# Minibinder variants against a Hymenobacteraceae rubredoxin-like domain-containing protein

Target sequence: MGNIIQASCTCGLESEQIFQGIGFQYYETRIRLEPAYCDLCGIVSGKDMGKNFCKCPKCRKKMKFYYEGLEADDNEDSDFPSSEYLESKEHWHCPKCKDENLIFGSMGCWD

Starting binder: NEEERVVALLRRAEERHVRMARRLPDPERARRMVALIREFFDEMEREYREEVRRNGPSSRFLFIILHV

The two are predicted to dock like this:
Amino acid sequence: MGNIIQASCTCGLESEQIFQGIGFQYYETRIRLEPAYCDLCGIVSGKDMGKNFCKCPKCRKKMKFYYEGLEADDNEDSDFPSSEYLESKEHWHCPKCKDENLIFGSMGCWD
Amino acid sequence: NEEERVVALLRRAEERHVRMARRLPDPERARRMVALIREFFDEMEREYREEVRRNGPSSRFLFIILHV
């Protein structure tokens, strides 16, 4: 259902655990967490993608979701599985070192 | 057409999640969860069709939602 993930980078960045995606509890709460980052503070955290504006806990400026960087047109009949977009790449933008070195590790599943 | 293609994608996701909910060990919880899932997807279809009437069919509006 949903995944428990943690972002990490060789530069030393390590996020808290993020209860990512859609488990059964989503249909009760309507809260869907996805990873987002703040380039100013070098932070990755889970934010509710249902909100129009998700703030960095440190500087209060808008965070950017990792799914926003995905190209929706990489093929026209692409059925991007909802919770599986994080598996489409091995390395992601790191807001601390600014390189493509961040990874998302799976720590288990949640309902 | 594009509108109907998107709705078909929503309904496939709905049925996938309904199948998973029916495997819950408590039958009462399973029935309630199926009802919540169906209500959610009915709402999503209504919202999508309303968006299409206002702004035309855009798969980018539903990209975030369909990453369910």

All structures and effects described here are computed predictions, not experimental measurements.

## The target's acidic loop and its surroundings

One would expect the E2R variant to bind the target more tightly than the starting binder. E2, in binder helix 1, has no stable contact, whereas arginine lies against target E76 and forms a salt bridge with it. A positive charge probably suits this loop, which is rich in aspartate and glutamate. The variant becomes the working design.

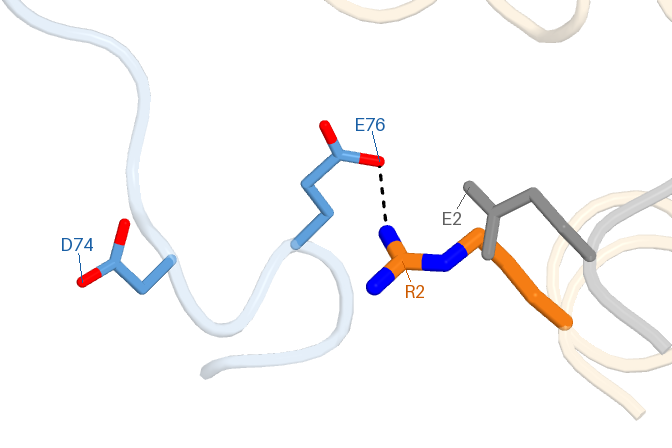
E2R near target D74 and E76, with the old side chain in gray, the new one in orange and target residues in blue. Here and below, any dashes link polar atoms that lie close in one sampled model; the text goes by what most predictions agree on, which may be fewer bonds.

For M33V with L66H, predicted binding goes down. M33, in binder helix 2, rests on target F24, Y27 and E28, and the shorter valine loses Y27. In helix 3, L66 only grazes target P81 and S82, while histidine meets F80. The binder shifts, gaining salt bridges to target E28 but pulling its F63 off target Y67. Lost aromatic packing may be the cost, and neither swap is kept.

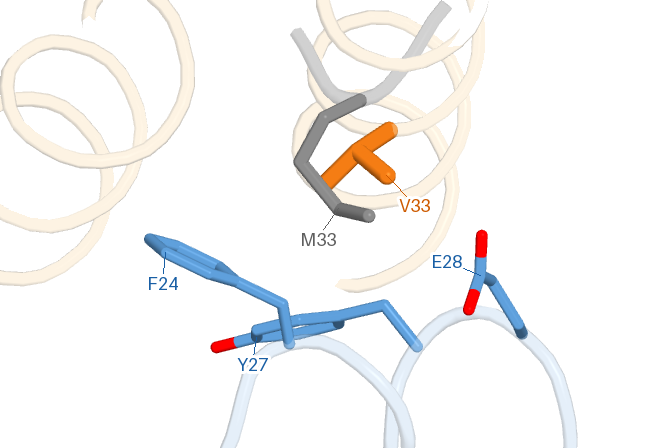
M33V with target F24, Y27 and E28.

The variant combining L9R and I64M should bind more tightly than the working design. L9 has no lasting partner at this stage, but arginine hydrogen-bonds to the backbone of target D73. M64, in helix 3, keeps isoleucine's contact with target M49 and adds a hydrogen bond from its own backbone to target R32. The binder repositions, with R2 and R12 pairing with target D74 and D79 and L62 settling on target A72. Both swaps are carried forward, though their contributions cannot be separated.

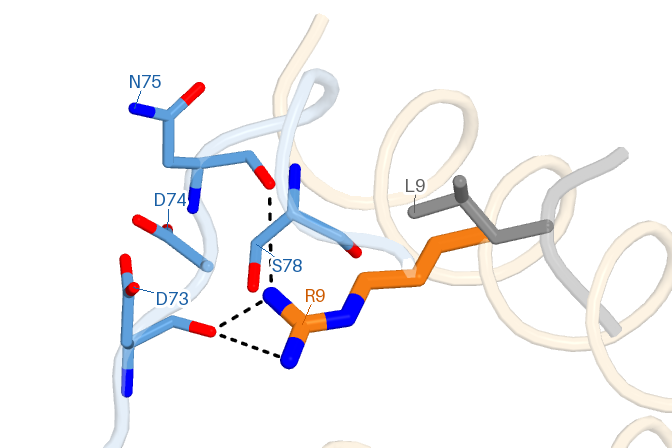
L9R with target D73, D74, N75 and S78.

Together, R9L and H67L seem to hurt predicted binding. Leucine at 9 cannot replace arginine's hydrogen bond to target D73. In the binder's tail, position 67 loses its backbone bond to target R32 and only brushes S83. The binder moves, and its R2 and R12 salt bridges break, suggesting that these polar links support one another. The working design stands.

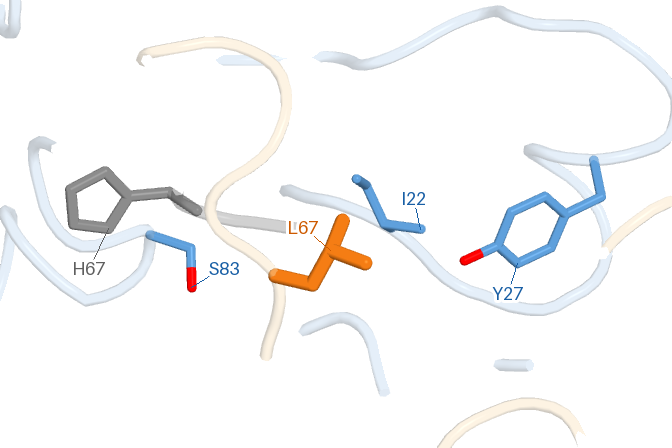
H67L with target I22, Y27 and S83, the old binder superimposed on the new pose.

The computed verdict on R12Q with A21V is greatly reduced binding. In helix 1, R12 pairs with target D79 and A21 sits against target F24. The variant cannot be placed reliably on the target, so its contacts offer no explanation. Removing the charge or crowding F24 with a branched side chain could be responsible. Both swaps are dropped.

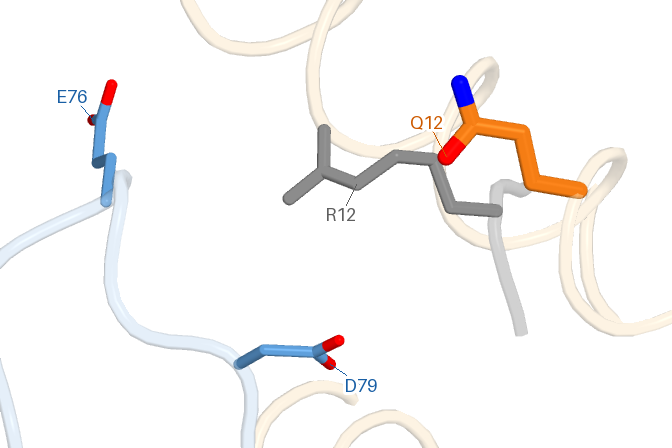
R12Q with target E76 and D79.

## Around target Y26 and Y27

F40H is worth a look because it leaves predicted binding about where it was. F40, in helix 2, lies against target Y26, Y27 and R30. Histidine preserves that packing and adds hydrogen bonds to Y26 and R30, while binder R12 loses its salt bridge. Either ring appears acceptable, and the swap is not adopted here.

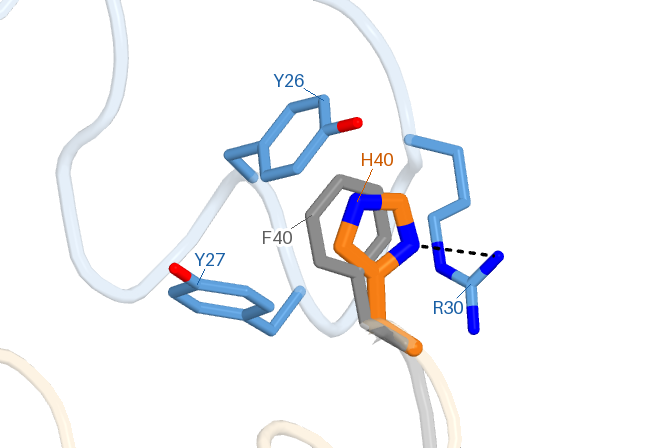
F40H with target Y26, Y27 and R30.

One would expect a variant with F40H, F41H, S59K and V68Q to bind more tightly than the working design. H40 again hydrogen-bonds to target Y26 and R30, and H41 takes over phenylalanine's contact with Y27. In helix 3, where serine had no partner, K59 rests on target E68 and donates hydrogen bonds to the backbone of E68 and L70. Q68, like valine, touches target I22. F40H alone made little difference, so the gain presumably needs the other swaps or their combination. All four enter the working design.

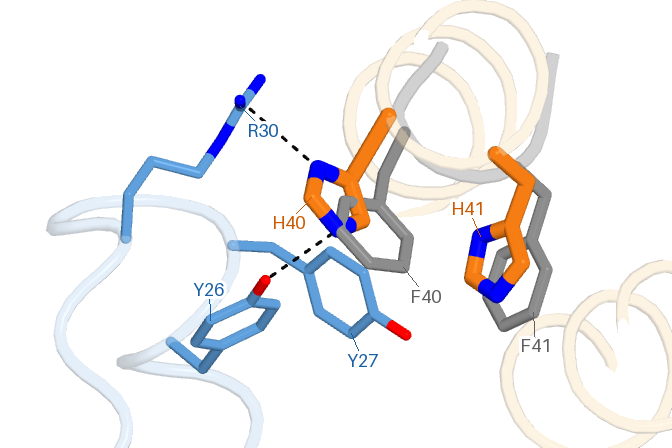
F40H and F41H with target Y26, Y27 and R30.

For H17L, predicted binding falls sharply. H17, in helix 1, lies against target M1 and Y27 and hydrogen-bonds to Y27. Leucine keeps the packing but has no polar group to make the bond. Binder R2, R9 and L62 also lose their hold on target D74, D73 and A72. The histidine's bond may therefore help align the wider interface, and H17 is retained.

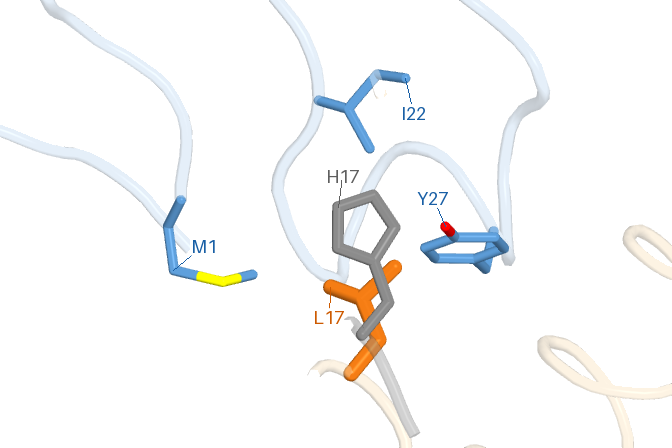
H17L with target M1, I22 and Y27.

## Binder helix 3 and the interface rim

The K59S variant should bind about as well as the working design. Serine gives up lysine's contact with target E68 and its bonds to the E68 and L70 backbone. These seem dispensable, perhaps because water serves such groups equally well. K59 alone is thus unlikely to explain the earlier gain, although it stays in the working design.

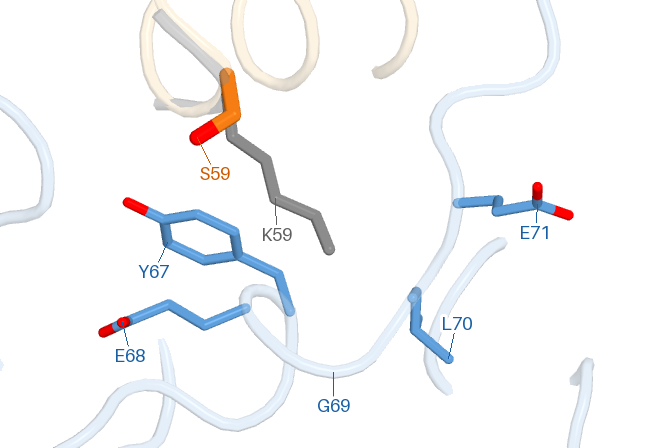
K59S with target Y67, E68, G69 and L70.

The combination of L24M, E28A, K59R and H67N seems to do little to predicted binding. Methionine replaces leucine against target F24, and binder position 28 has no stable contact before or after. R59 keeps only the bond to target L70. N67 preserves the backbone bond to target R32 that L67 lacked, and also touches Y85. The main contacts survive, which may explain the tolerance. None of these swaps is kept.

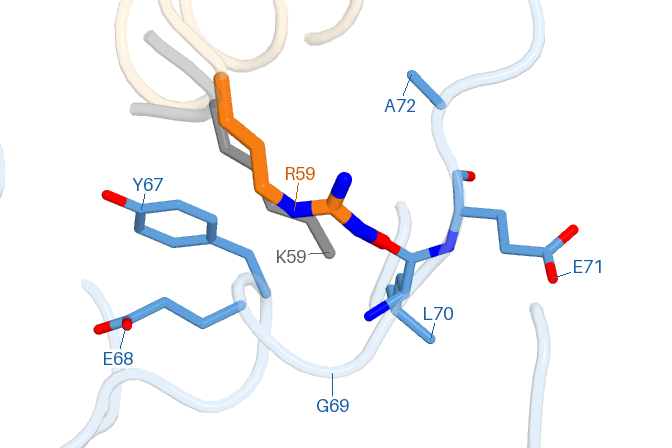
K59R with target E68, L70 and A72.

The computed verdict on F63M is reduced binding. F63, in helix 3, nestles among target M49, Y67 and Y85, and methionine reaches only the tyrosines. Binder R60 also leaves target M49, while H41 and L66 come off target Y27 and A72. A broad, rigid ring probably fills this site better than a flexible chain, and F63 stays.

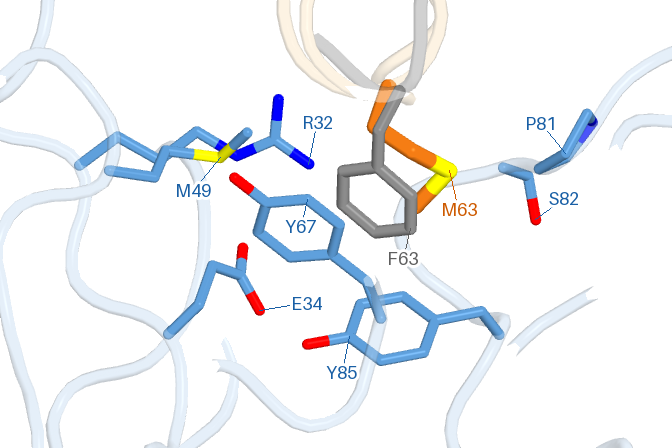
F63M with target M49, Y67 and Y85.

The variant with R12E, M33A, K59R and L66K is worth a look because it severely impairs predicted binding. Alanine loses all of M33's packing on target F24, Y27 and E28. Position 12, by now only skimming the acidic loop, takes on a like charge and loses touch. Lysine at 66 trades leucine's contacts with target A72 and D74 for D79, F80 and P81, and the binder shifts. R59 again bonds to target L70 and was tolerated before, so the other swaps are likelier causes. The set is discarded.

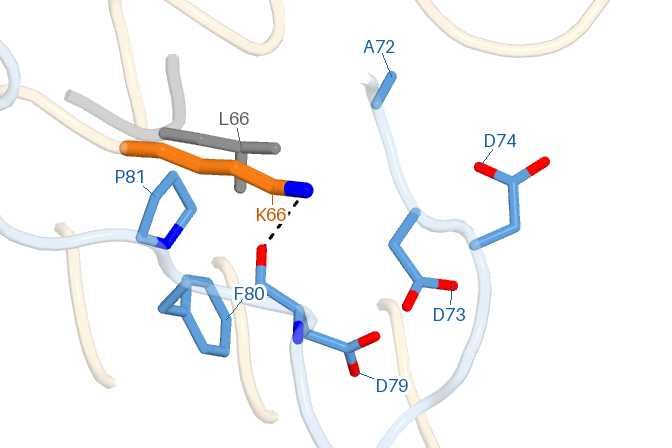
L66K with target A72, D74, D79, F80 and P81.

## Across the binder's helices and tail

One would expect the E4F variant to bind about as tightly as the working design. Neither glutamate nor phenylalanine at this helix 1 position engages the target, so the ring presumably has nothing to contribute. E4 remains.

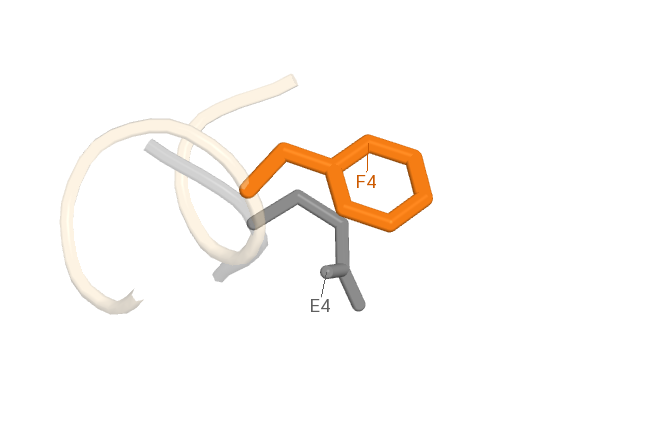
E4F, with no target residue close enough to be drawn.

For A8N, R9Y, F63N and L66F together, predicted binding drops steeply. Binder position 8 makes no stable contact either way. Tyrosine at 9 exchanges the bond to target D73 for packing on F80. N63 hydrogen-bonds to target Y67 but gives up phenylalanine's packing on M49, Y67 and Y85. F66 leaves target A72 and D74 for Y26 and R32 as the binder moves. Losing the ring at 63 plausibly contributes, as with F63M, but cannot be isolated. The working design is unchanged.

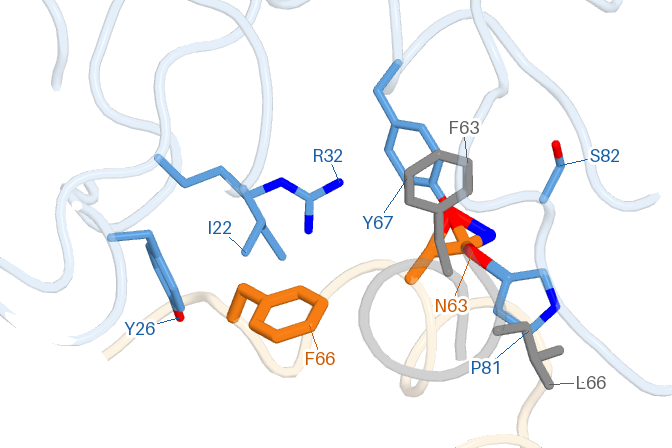
L66F and F63N with target Y26, R32 and Y67, the old binder superimposed on the new pose.

The variant with L24P, M33I, I37L and Q68I should bind far less tightly than the working design. The original residues cover target F24 (binder L24 and M33), Y27 (M33 and I37) and I22 (Q68). No dependable arrangement emerges for the variant, so the cause is uncertain. Proline may distort the loop after helix 1, or reshaped side chains may fit the aromatic patch poorly. All four are rejected.

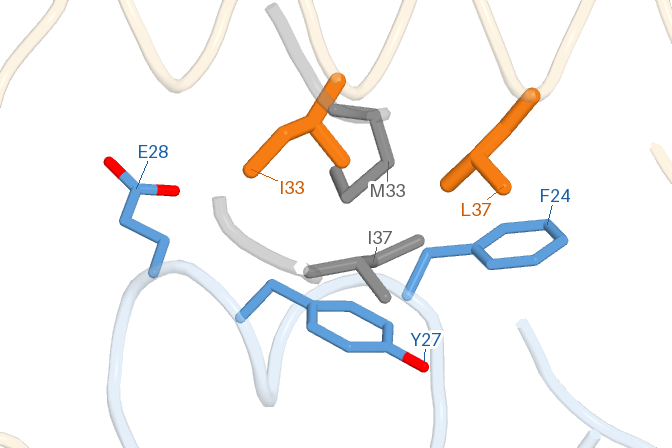
M33I and I37L with target F24, Y27 and E28.

The pair E43N and Q68S seems to leave predicted binding essentially unchanged. Asparagine removes the salt bridge from E43, in helix 2, to target R30. Serine at the binder's end turns glutamine's packing on target I22 into glancing contacts with I22, R32 and F80 to S82. Both original contacts appear peripheral, and neither swap is adopted.

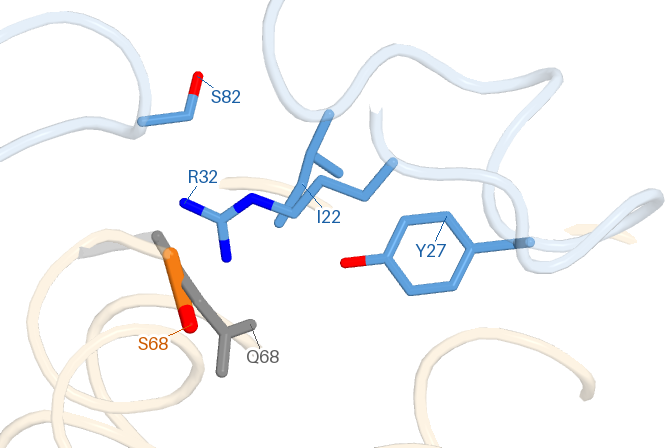
Q68S with target I22, Y27, R32 and S82.

## The assembled interface

The best design overall carries E2R, L9R, F40H, F41H, S59K, I64M and V68Q, and is predicted to bind far better than the starting binder, with a confidently modelled interface.

Final binder: NREERVVARLRRAEERHVRMARRLPDPERARRMVALIREHHDEMEREYREEVRRNGPSKRFLFMILHQ

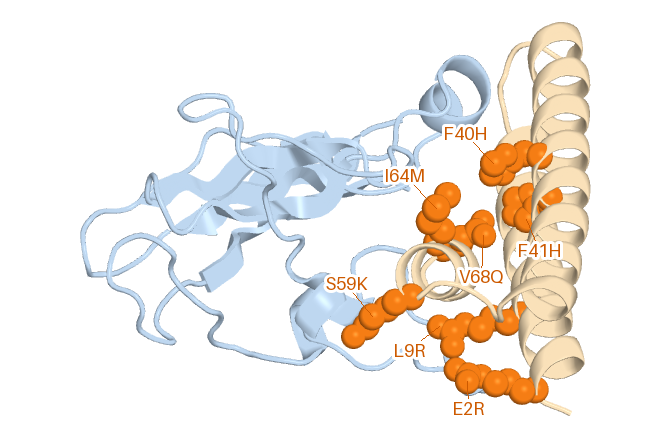
The final complex, with the target in pale blue, the binder in pale orange and side chains that differ from the start as orange spheres.

The predictions favor a binder that covers two aromatic patches and brings positive charge to the acidic loop. At target F24 and Y27, the clearest preference is for a hydrogen-bonding histidine at binder position 17. It is surrounded by nonpolar M20, A21, L24, M33 and I37, with rings at 40 and 41. At target M49, Y67 and Y85, phenylalanine is favored at position 63, with M64 alongside and leucines 62 and 66 on target A72. Arginines at 2, 5 and 9 engage target D73 to E76, and histidine or asparagine at 67 preserves the backbone bond to target R32. Binder positions 4, 28, 43, 59 and 68 appear more permissive.

The predictions most directly argue against leucine at 17, methionine at 63 and glutamate at 2. Replacing M33 or R9, removing the positive charge at 12 and enlarging A21 also look risky, though these swaps were tested only alongside others. Extra hydrogen bonds and salt bridges do not reliably improve predicted binding, particularly when aromatic packing is lost with them.